User: The target is a PASTA domain-containing protein from an unclassified Streptomyces.

Target sequence: MSWLGPSTADEVTVPDVVGLIVTEARKVAWEAGVVIAASDPDGPPVGALTWPGVWVVTAQSPAPGSRMRRLGSLVIEFREVQVPDGTPPAP

Starting nanobody, numbered sequentially: QVQLVESGGGLVQAEGSLRLSCLVSGDIFPYGNMGWYRQAPGKQREFVARIDFDGDTLYADSVRGRFTISKDNSKKTLYLQMGSLQPEDTAVYYCRLNLYYSYWGQGTQVTVSS

This is the structural model for those sequences.
């Protein structure tokens, strides 16, 4: 069953999600027509790996600006941070 | 509070040039990854270019070689120099900063006539 949402193209331009918390990155990726995934396809989904706590995207593949299959996987790396709810970290 | 304000858009002939600016208010510049996106009528917003904290740049394939992103940390300003403009570049251009959350400007219209 194919997705027929706002993008009708078979390919989309990869967004830049590095620097976002994982929950924000998932929203941004979805709006761009791709799905956030963890690096191990046989391992837990990103939602399970990034709960509880606050997690920040540190790397992604493919790179921003690349073309990729619509609804394909945007693979991220992430790390846990101490960020007050809704507040950017201090520099 | 953080605000991003774009300027420099306008009407330009094909093969022409424009320089977009984005002024960032707030203390988060230069710590975020900054970039430009664009949205043409009836299309999804798409990535154009990024400059990270270290000054490394990435470009969408459609603009590589024609557009240059840069920033001036002292002026808290992000730039997009656009050259060799084509009608397909017509869009609202948005400034964006990623620092845990996405911060967006209101956009500036770029219209490229044939």
């Amino acid at each position: 069953m194919s997705w027929l949402g706002p993008s009708t193209a078979d390919e989309v331009t990869v967004p830049d999600v590095v620097g976002l918390i994982v929950t924000e990155a998932r929203k941004v990726a979805w709006e761009a027509g791709v799905v956030i995934a963890a690096s191990d396809p046989d391992g837990p989904p990103v939602g399970a790996l990034t709960w509880p706590g606050v997690w920040v995207v540190t790397a992604q593949s493919p790179a921003p600006g690349s073309r990729m299959r619509r609804l394909g996987s945007l693979v991220i790396e992430f790390r846990e941070v101490q960020v007050p709810d809704g507040t950017p970290p201090a520099p | 509070q953080v605000q991003l304000v774009e300027s420099g858009g306008g009407l330009v002939q094909a093969e022409g040039s424009l320089r977009l600016s984005c002024l960032v208010s707030g203390d988060i510049f230069p710590y975020g990854n900054m970039g430009w996106y664009r949205q043409a009528p009836g299309k999804q917003r798409e990535f154009v270019a990024r400059i990270d904290f270290d000054g490394d740049t990435l470009y969408a394939d459609s603009v590589r070689g024609r557009f240059t992103i840069s920033k001036d940390n002292s002026k808290k300003t992000l730039y997009l120099q656009m050259g060799s403009l084509q009608p397909e570049d017509t869009a609202v251009y948005y400034c964006r900063l990623n620092l845990y959350y996405s911060y967006w400007g209101q956009g500036t219209q770029v219209t490229v006539s044939s």

Reply: All structures and effects come from comparing predicted interfaces, not from measurement.

User: What does the nanobody substitution p.Arg96Leu do? This CDR3 arginine hydrogen-bonds to the backbone of target Asp16.

Reply: It is predicted to impair binding. No reliable pose emerges, possibly because leucine's side chain cannot donate that bond.

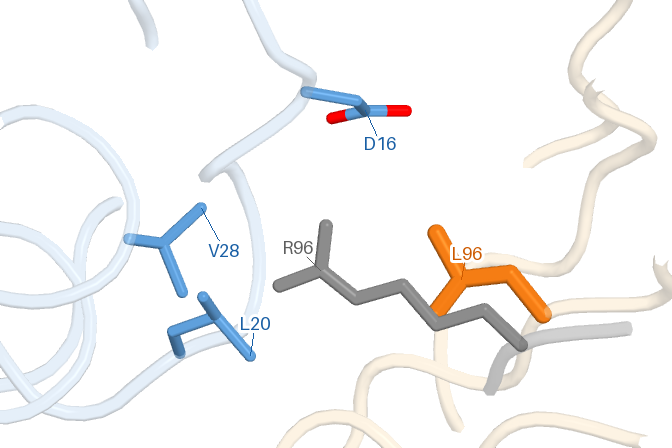
Substitution p.Arg96Leu near target Asp16 and Leu20, with the old side chain gray, the new orange and the target blue. In every panel, a dashed line is a polar contact in that particular model; only those that persist from model to model count as bonds in the text.

User: And p.Arg50Lys, where CDR2 forms a salt bridge with target Asp16?

Reply: Computed binding is essentially unchanged, so the starting design remains the incumbent. Lysine keeps the bridge, suggesting that either positive side chain serves.

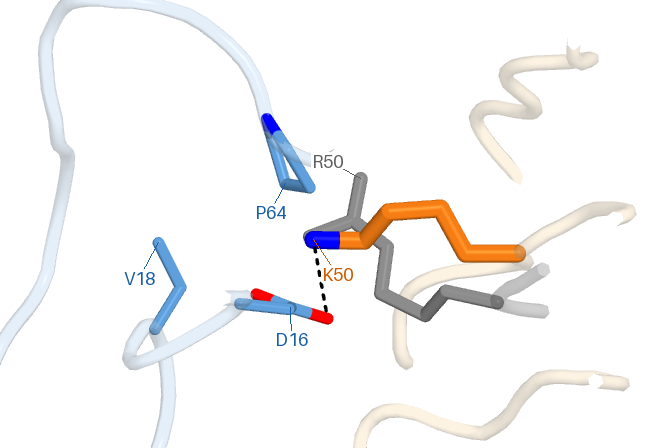
Substitution p.Arg50Lys near target Asp16.

User: What about p.Tyr59Phe, p.Asn98Arg and p.Tyr100Ser? Tyr59 grazes target Pro64, Asn98 bonds to the target backbone at Asp16 and Val18, and Tyr100 lies against target Ile21, Val56, Val83, Pro88 and Pro89.

Reply: Computed binding drops sharply, with no convincing pose. Lost hydrophobic packing and crowding by arginine could both contribute.

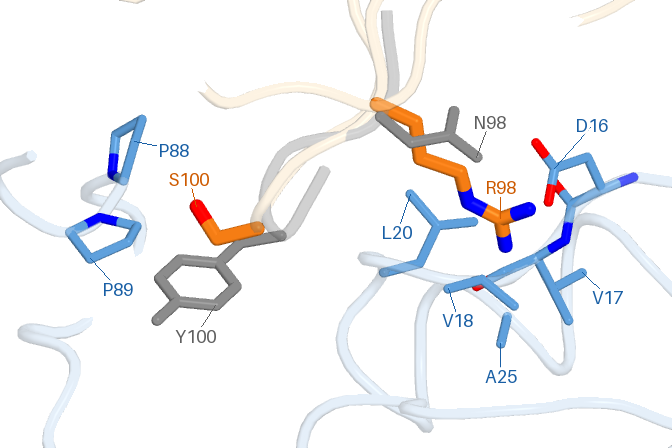
Substitutions p.Tyr100Ser and p.Asn98Arg, overlaid on the earlier pose, near target Val18 and Pro88.

User: And p.Asn98Tyr and p.Tyr100Trp at those same contacts, plus p.Tyr101Leu, where tyrosine touches target Ile21?

Reply: This design scores below the incumbent. Its placement is uncertain; the larger rings may fit poorly, but no substitution is isolated.

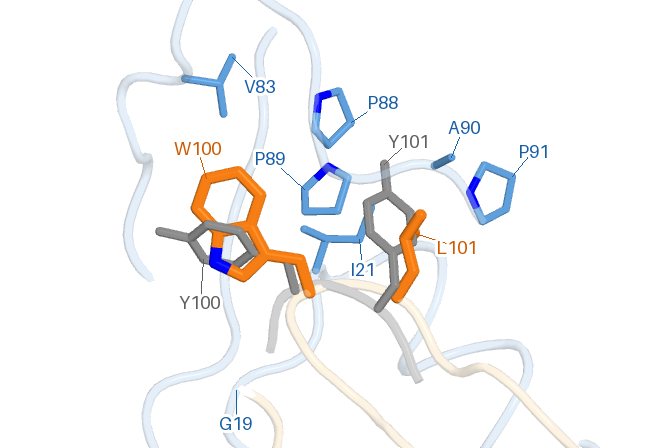
Substitutions p.Tyr100Trp and p.Tyr101Leu near target Ile21 and Pro89.

User: How about p.Tyr59Leu, p.Ser102Lys and p.Tyr103Asp? The originals only brush the target: Tyr59 at Pro64, Ser102 at Leu20, Glu24 and Val28, and Tyr103 at Pro88.

Reply: The design is predicted to bind much more weakly, and finds no dependable pose. Such light contacts do not explain the loss.

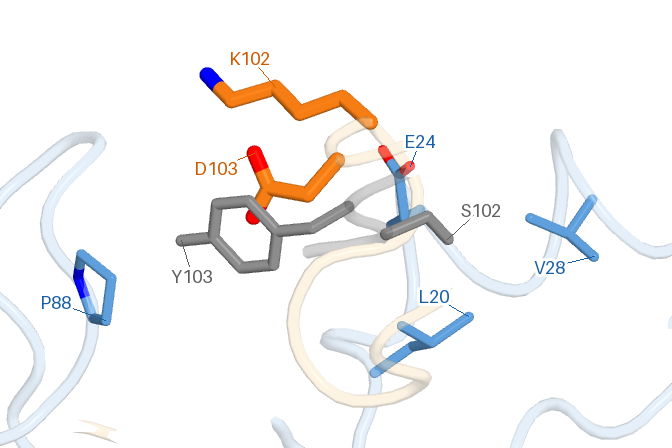
Substitutions p.Ser102Lys and p.Tyr103Asp, overlaid on the earlier pose, near target Glu24 and Pro88.

User: What if p.Tyr101Arg replaces the ring resting on target Ile21?

Reply: Computed binding goes down. The pose is unresolved, but a charged group plausibly suits isoleucine less than a ring does.

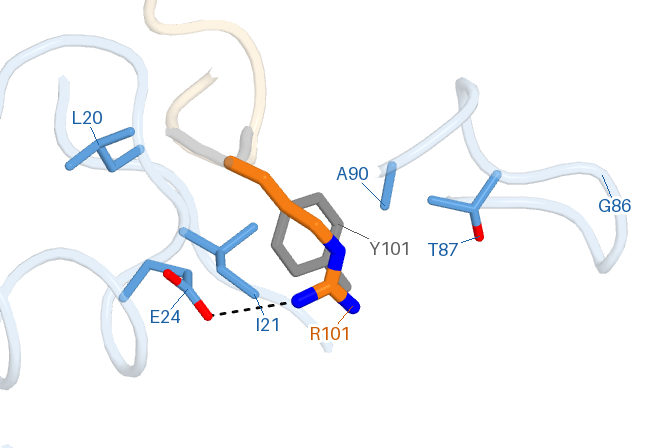
Substitution p.Tyr101Arg near target Ile21 and Glu24.

User: And p.Tyr101Arg with p.Asn98Lys and p.Leu99Ile, also replacing the backbone-binding asparagine and a leucine that skims target Gly19?

Reply: That scores far below the incumbent, without a trustworthy pose. Losing asparagine's hydrogen bonds may compound the loss of the ring.

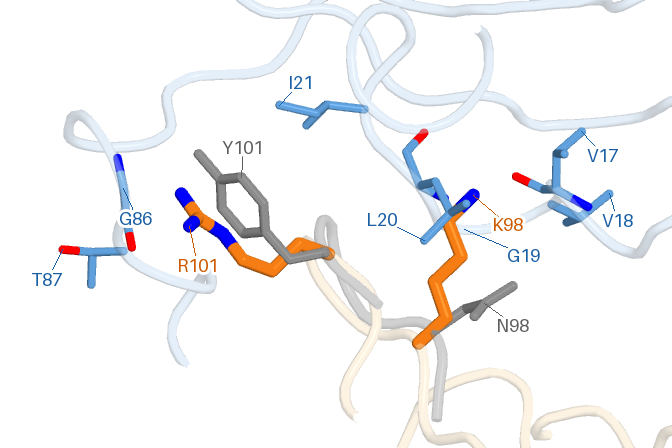
Substitutions p.Tyr101Arg and p.Asn98Lys, overlaid on the earlier pose, near target Val18 and Ile21.

User: What about p.Leu99Phe, p.Tyr100Phe and p.Ser102Ala? Tyr100 covers the hydrophobic patch around target Ile21, while the others make glancing contacts.

Reply: Together they are predicted to improve binding, and this becomes the incumbent. Phe99 brushes target Gly19 and Leu20, Phe100 retains backbone bonds to target Gly19 and Ile21, and Ala102's backbone bonds to target Glu24. The patch may prefer a ring without a hydroxyl, though credit cannot be separated.

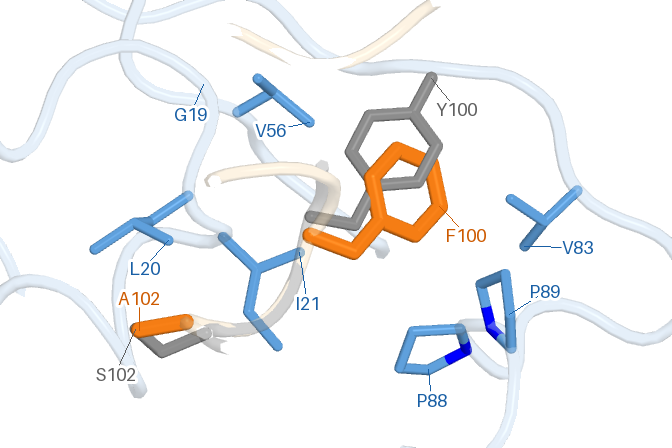
Substitutions p.Tyr100Phe and p.Ser102Ala near target Leu20, Ile21 and Val56.

User: In CDR1, Asn33 bonds to the backbone of target Val18. What does p.Asn33Ala do?

Reply: Computed binding goes up, and the substitution is kept. Ala33 and binder Arg50 now nestle against Val18. Closer nonpolar packing may outweigh what the binder loses: bonds from Tyr37 to target Asp16 and Ala102 to target Glu24, and Tyr101's contact with target Pro88.

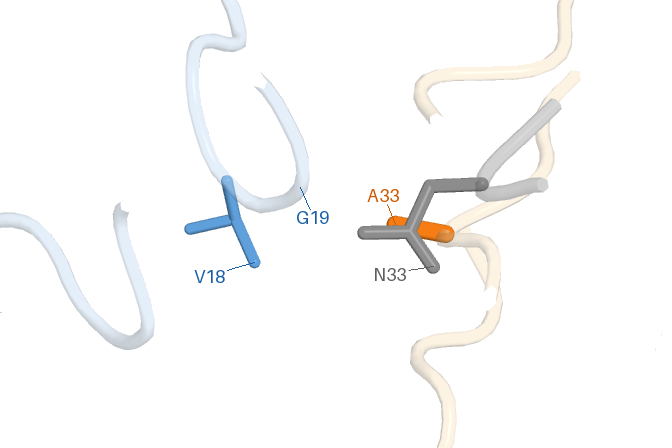
Substitution p.Asn33Ala near target Val18 and Gly19.

User: And p.Arg96Trp, p.Asn98Arg and p.Phe100Leu, replacing the side chains bonded to target Asp16's backbone and the ring on the hydrophobic patch?

Reply: They are predicted to impair binding severely. No credible pose remains, perhaps because polar and nonpolar anchors vanish together.

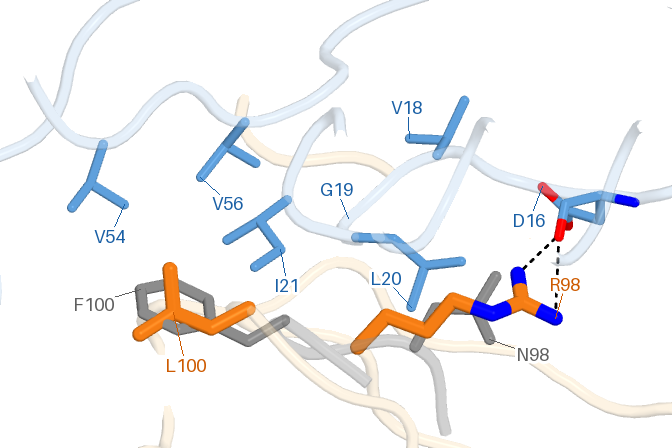
Substitutions p.Phe100Leu and p.Asn98Arg near target Asp16 and Ile21.

User: Tyr101 now touches target Ile21, Glu24, Ala90 and Pro91, and bonds to Pro89's backbone. What about p.Tyr101Leu alone?

Reply: Computed binding falls steeply. Leucine keeps only the Glu24 and Pro91 contacts, suggesting that tyrosine's reach and hydrogen bond matter.

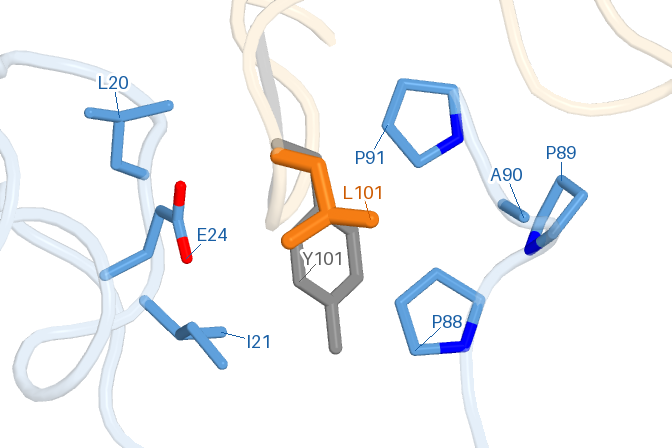
Substitution p.Tyr101Leu near target Glu24 and Pro91.

User: And p.Phe100Leu alone? The ring meets target Ile21, Val56, Val81, Val83, Pro88 and Pro89.

Reply: This design is predicted to bind more weakly. The backbone bonds survive and binder Phe29 picks up target Pro84, but leucine packs only against target Ile21 and Thr87, apparently underfilling the patch.

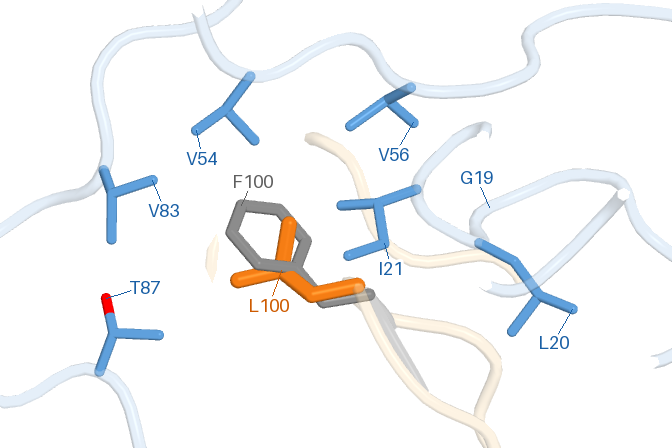
Substitution p.Phe100Leu near target Ile21 and Thr87.

User: What does p.Phe100Arg do on that same patch?

Reply: It scores far below the incumbent and cannot be placed reliably. Burying a charge among valines and prolines is probably costly.

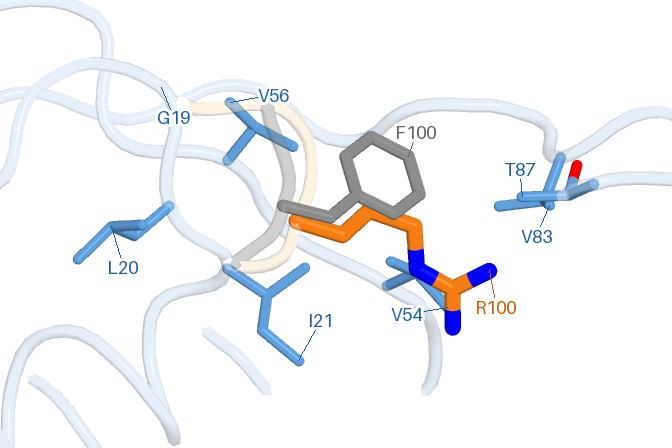
Substitution p.Phe100Arg near target Ile21 and Val56.

User: How about p.Asp54Asn, at a CDR2 position without steady target contact?

Reply: The design is predicted to bind more tightly and becomes the incumbent. Asparagine removes a negative charge but makes no lasting contact either, so contacts leave the gain unexplained.

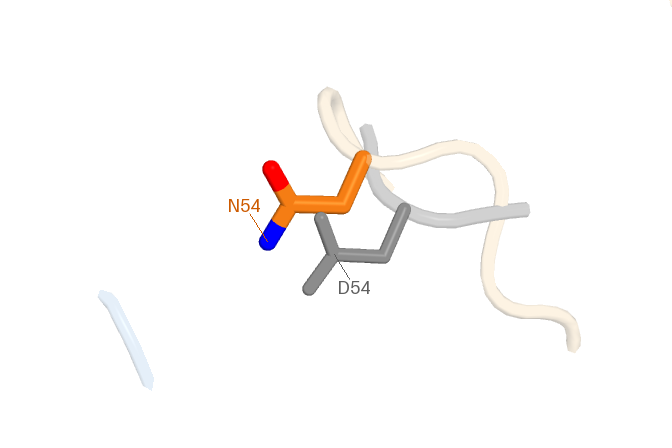
Substitution p.Asp54Asn, with no target residue close enough to draw.

User: And p.Phe53Asn, p.Tyr101Trp and p.Tyr103Asn? Phe53 grazes target Val18, Gly19, Val57 and Thr58; Tyr101 engages target Ile21, Glu24, Pro89 and Pro91; Tyr103 brushes Pro91.

Reply: Computed binding goes down markedly. Tryptophan preserves tyrosine's contacts, while neither asparagine holds the target. The peripheral rings may matter more than they appear to, though tryptophan could share the blame.

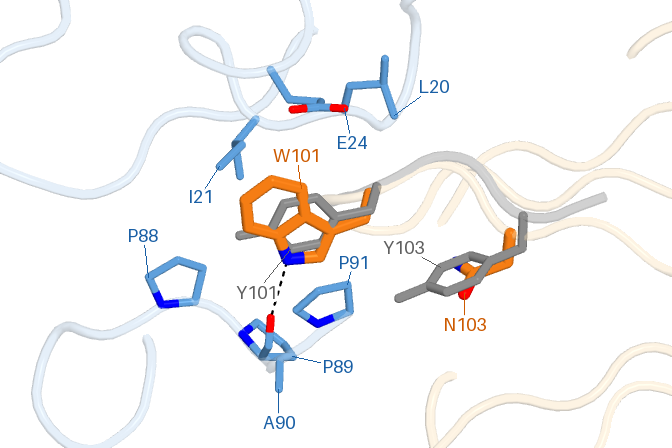
Substitutions p.Tyr101Trp and p.Tyr103Asn near target Ile21 and Pro91.

User: What does p.Tyr101Leu do to those tyrosine contacts in this incumbent?

Reply: It is again predicted to impair binding. Leucine touches only target Glu24, and binder Tyr31's new contact with target Pro91 apparently cannot compensate.

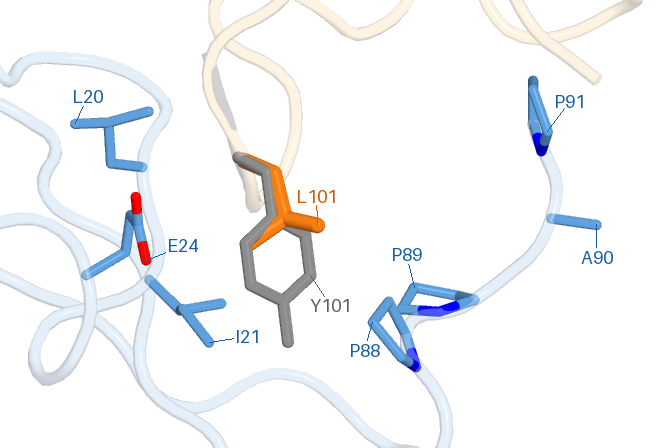
Substitution p.Tyr101Leu near target Ile21 and Glu24.

User: What about p.Ala33Phe, p.Asn98Thr and p.Phe100Gln? Ala33 rests on target Val18, Asn98 bonds to the target backbone, and Phe100 fills the patch.

Reply: Much weaker binding is predicted. Thr98 loses the bonds and Gln100's packing shrinks to target Ile21. That likely outweighs Phe33 reaching target Gly19 and new contacts elsewhere with target Asp16.

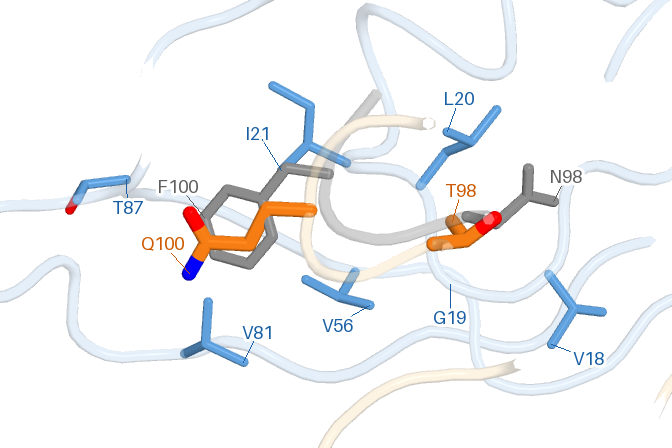
Substitutions p.Phe100Gln and p.Asn98Thr near target Gly19 and Ile21.

User: And p.Phe29Leu, p.Pro30Ser and p.Met34Ile, at CDR1 positions with no persistent target contact?

Reply: This design scores above the incumbent and replaces it. The new residues also lack steady contacts, so the interface offers no explanation; altered loop shape is one possibility.

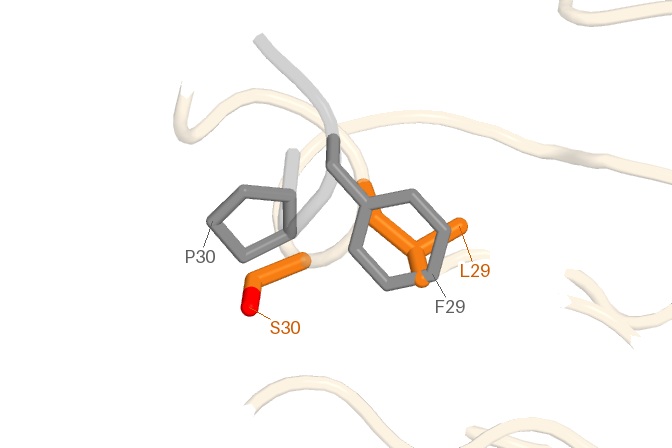
Substitutions p.Phe29Leu and p.Pro30Ser, with no target residue close enough to draw.

User: Which design is best overall, and what does this target want?

Reply: The best carries p.Phe29Leu, p.Pro30Ser, p.Asn33Ala, p.Met34Ile, p.Asp54Asn, p.Leu99Phe, p.Tyr100Phe and p.Ser102Ala. It is predicted to bind far more tightly than the start, with a confidently modelled interface.

Its sequence: QVQLVESGGGLVQAEGSLRLSCLVSGDILSYGAIGWYRQAPGKQREFVARIDFNGDTLYADSVRGRFTISKDNSKKTLYLQMGSLQPEDTAVYYCRLNFFYAYWGQGTQVTVSS

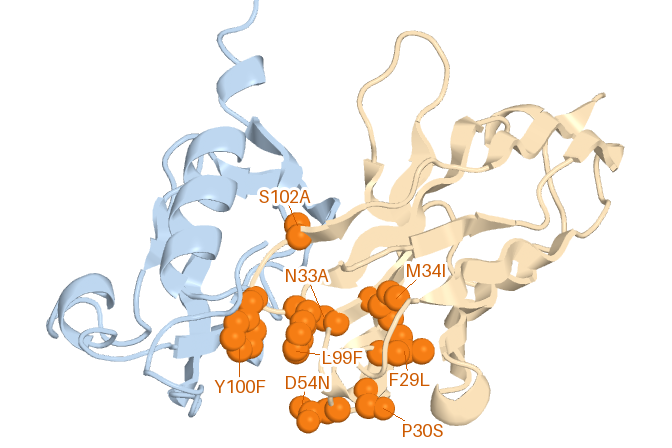
The final complex, with the target pale blue, the binder pale orange and changed side chains as orange spheres.

The predictions favor a CDR3 that combines hydrogen bonds to the target backbone with aromatic packing. Binder Arg96 and Asn98 hold the loop around target Asp16 and Val18. Position 100 suits phenylalanine, spread over target Ile21, Val56, Val83, Pro88 and Pro89, while position 101 suits tyrosine, against target Ile21, Glu24 and Pro91.

Around this core, they favor small, nonpolar alanine at 33 against target Val18, and accept arginine or lysine at 50 opposite target Asp16. Binder Phe47 and Leu58 cover target Pro64, Phe53 meets target Val18 and Thr58, and Tyr103 meets target Pro91. They disfavor leucine at 96, and leucine or arginine at 100 or 101. Replacing Asn98, Phe53 or Tyr103 also looks risky, although that evidence comes only from combined substitutions.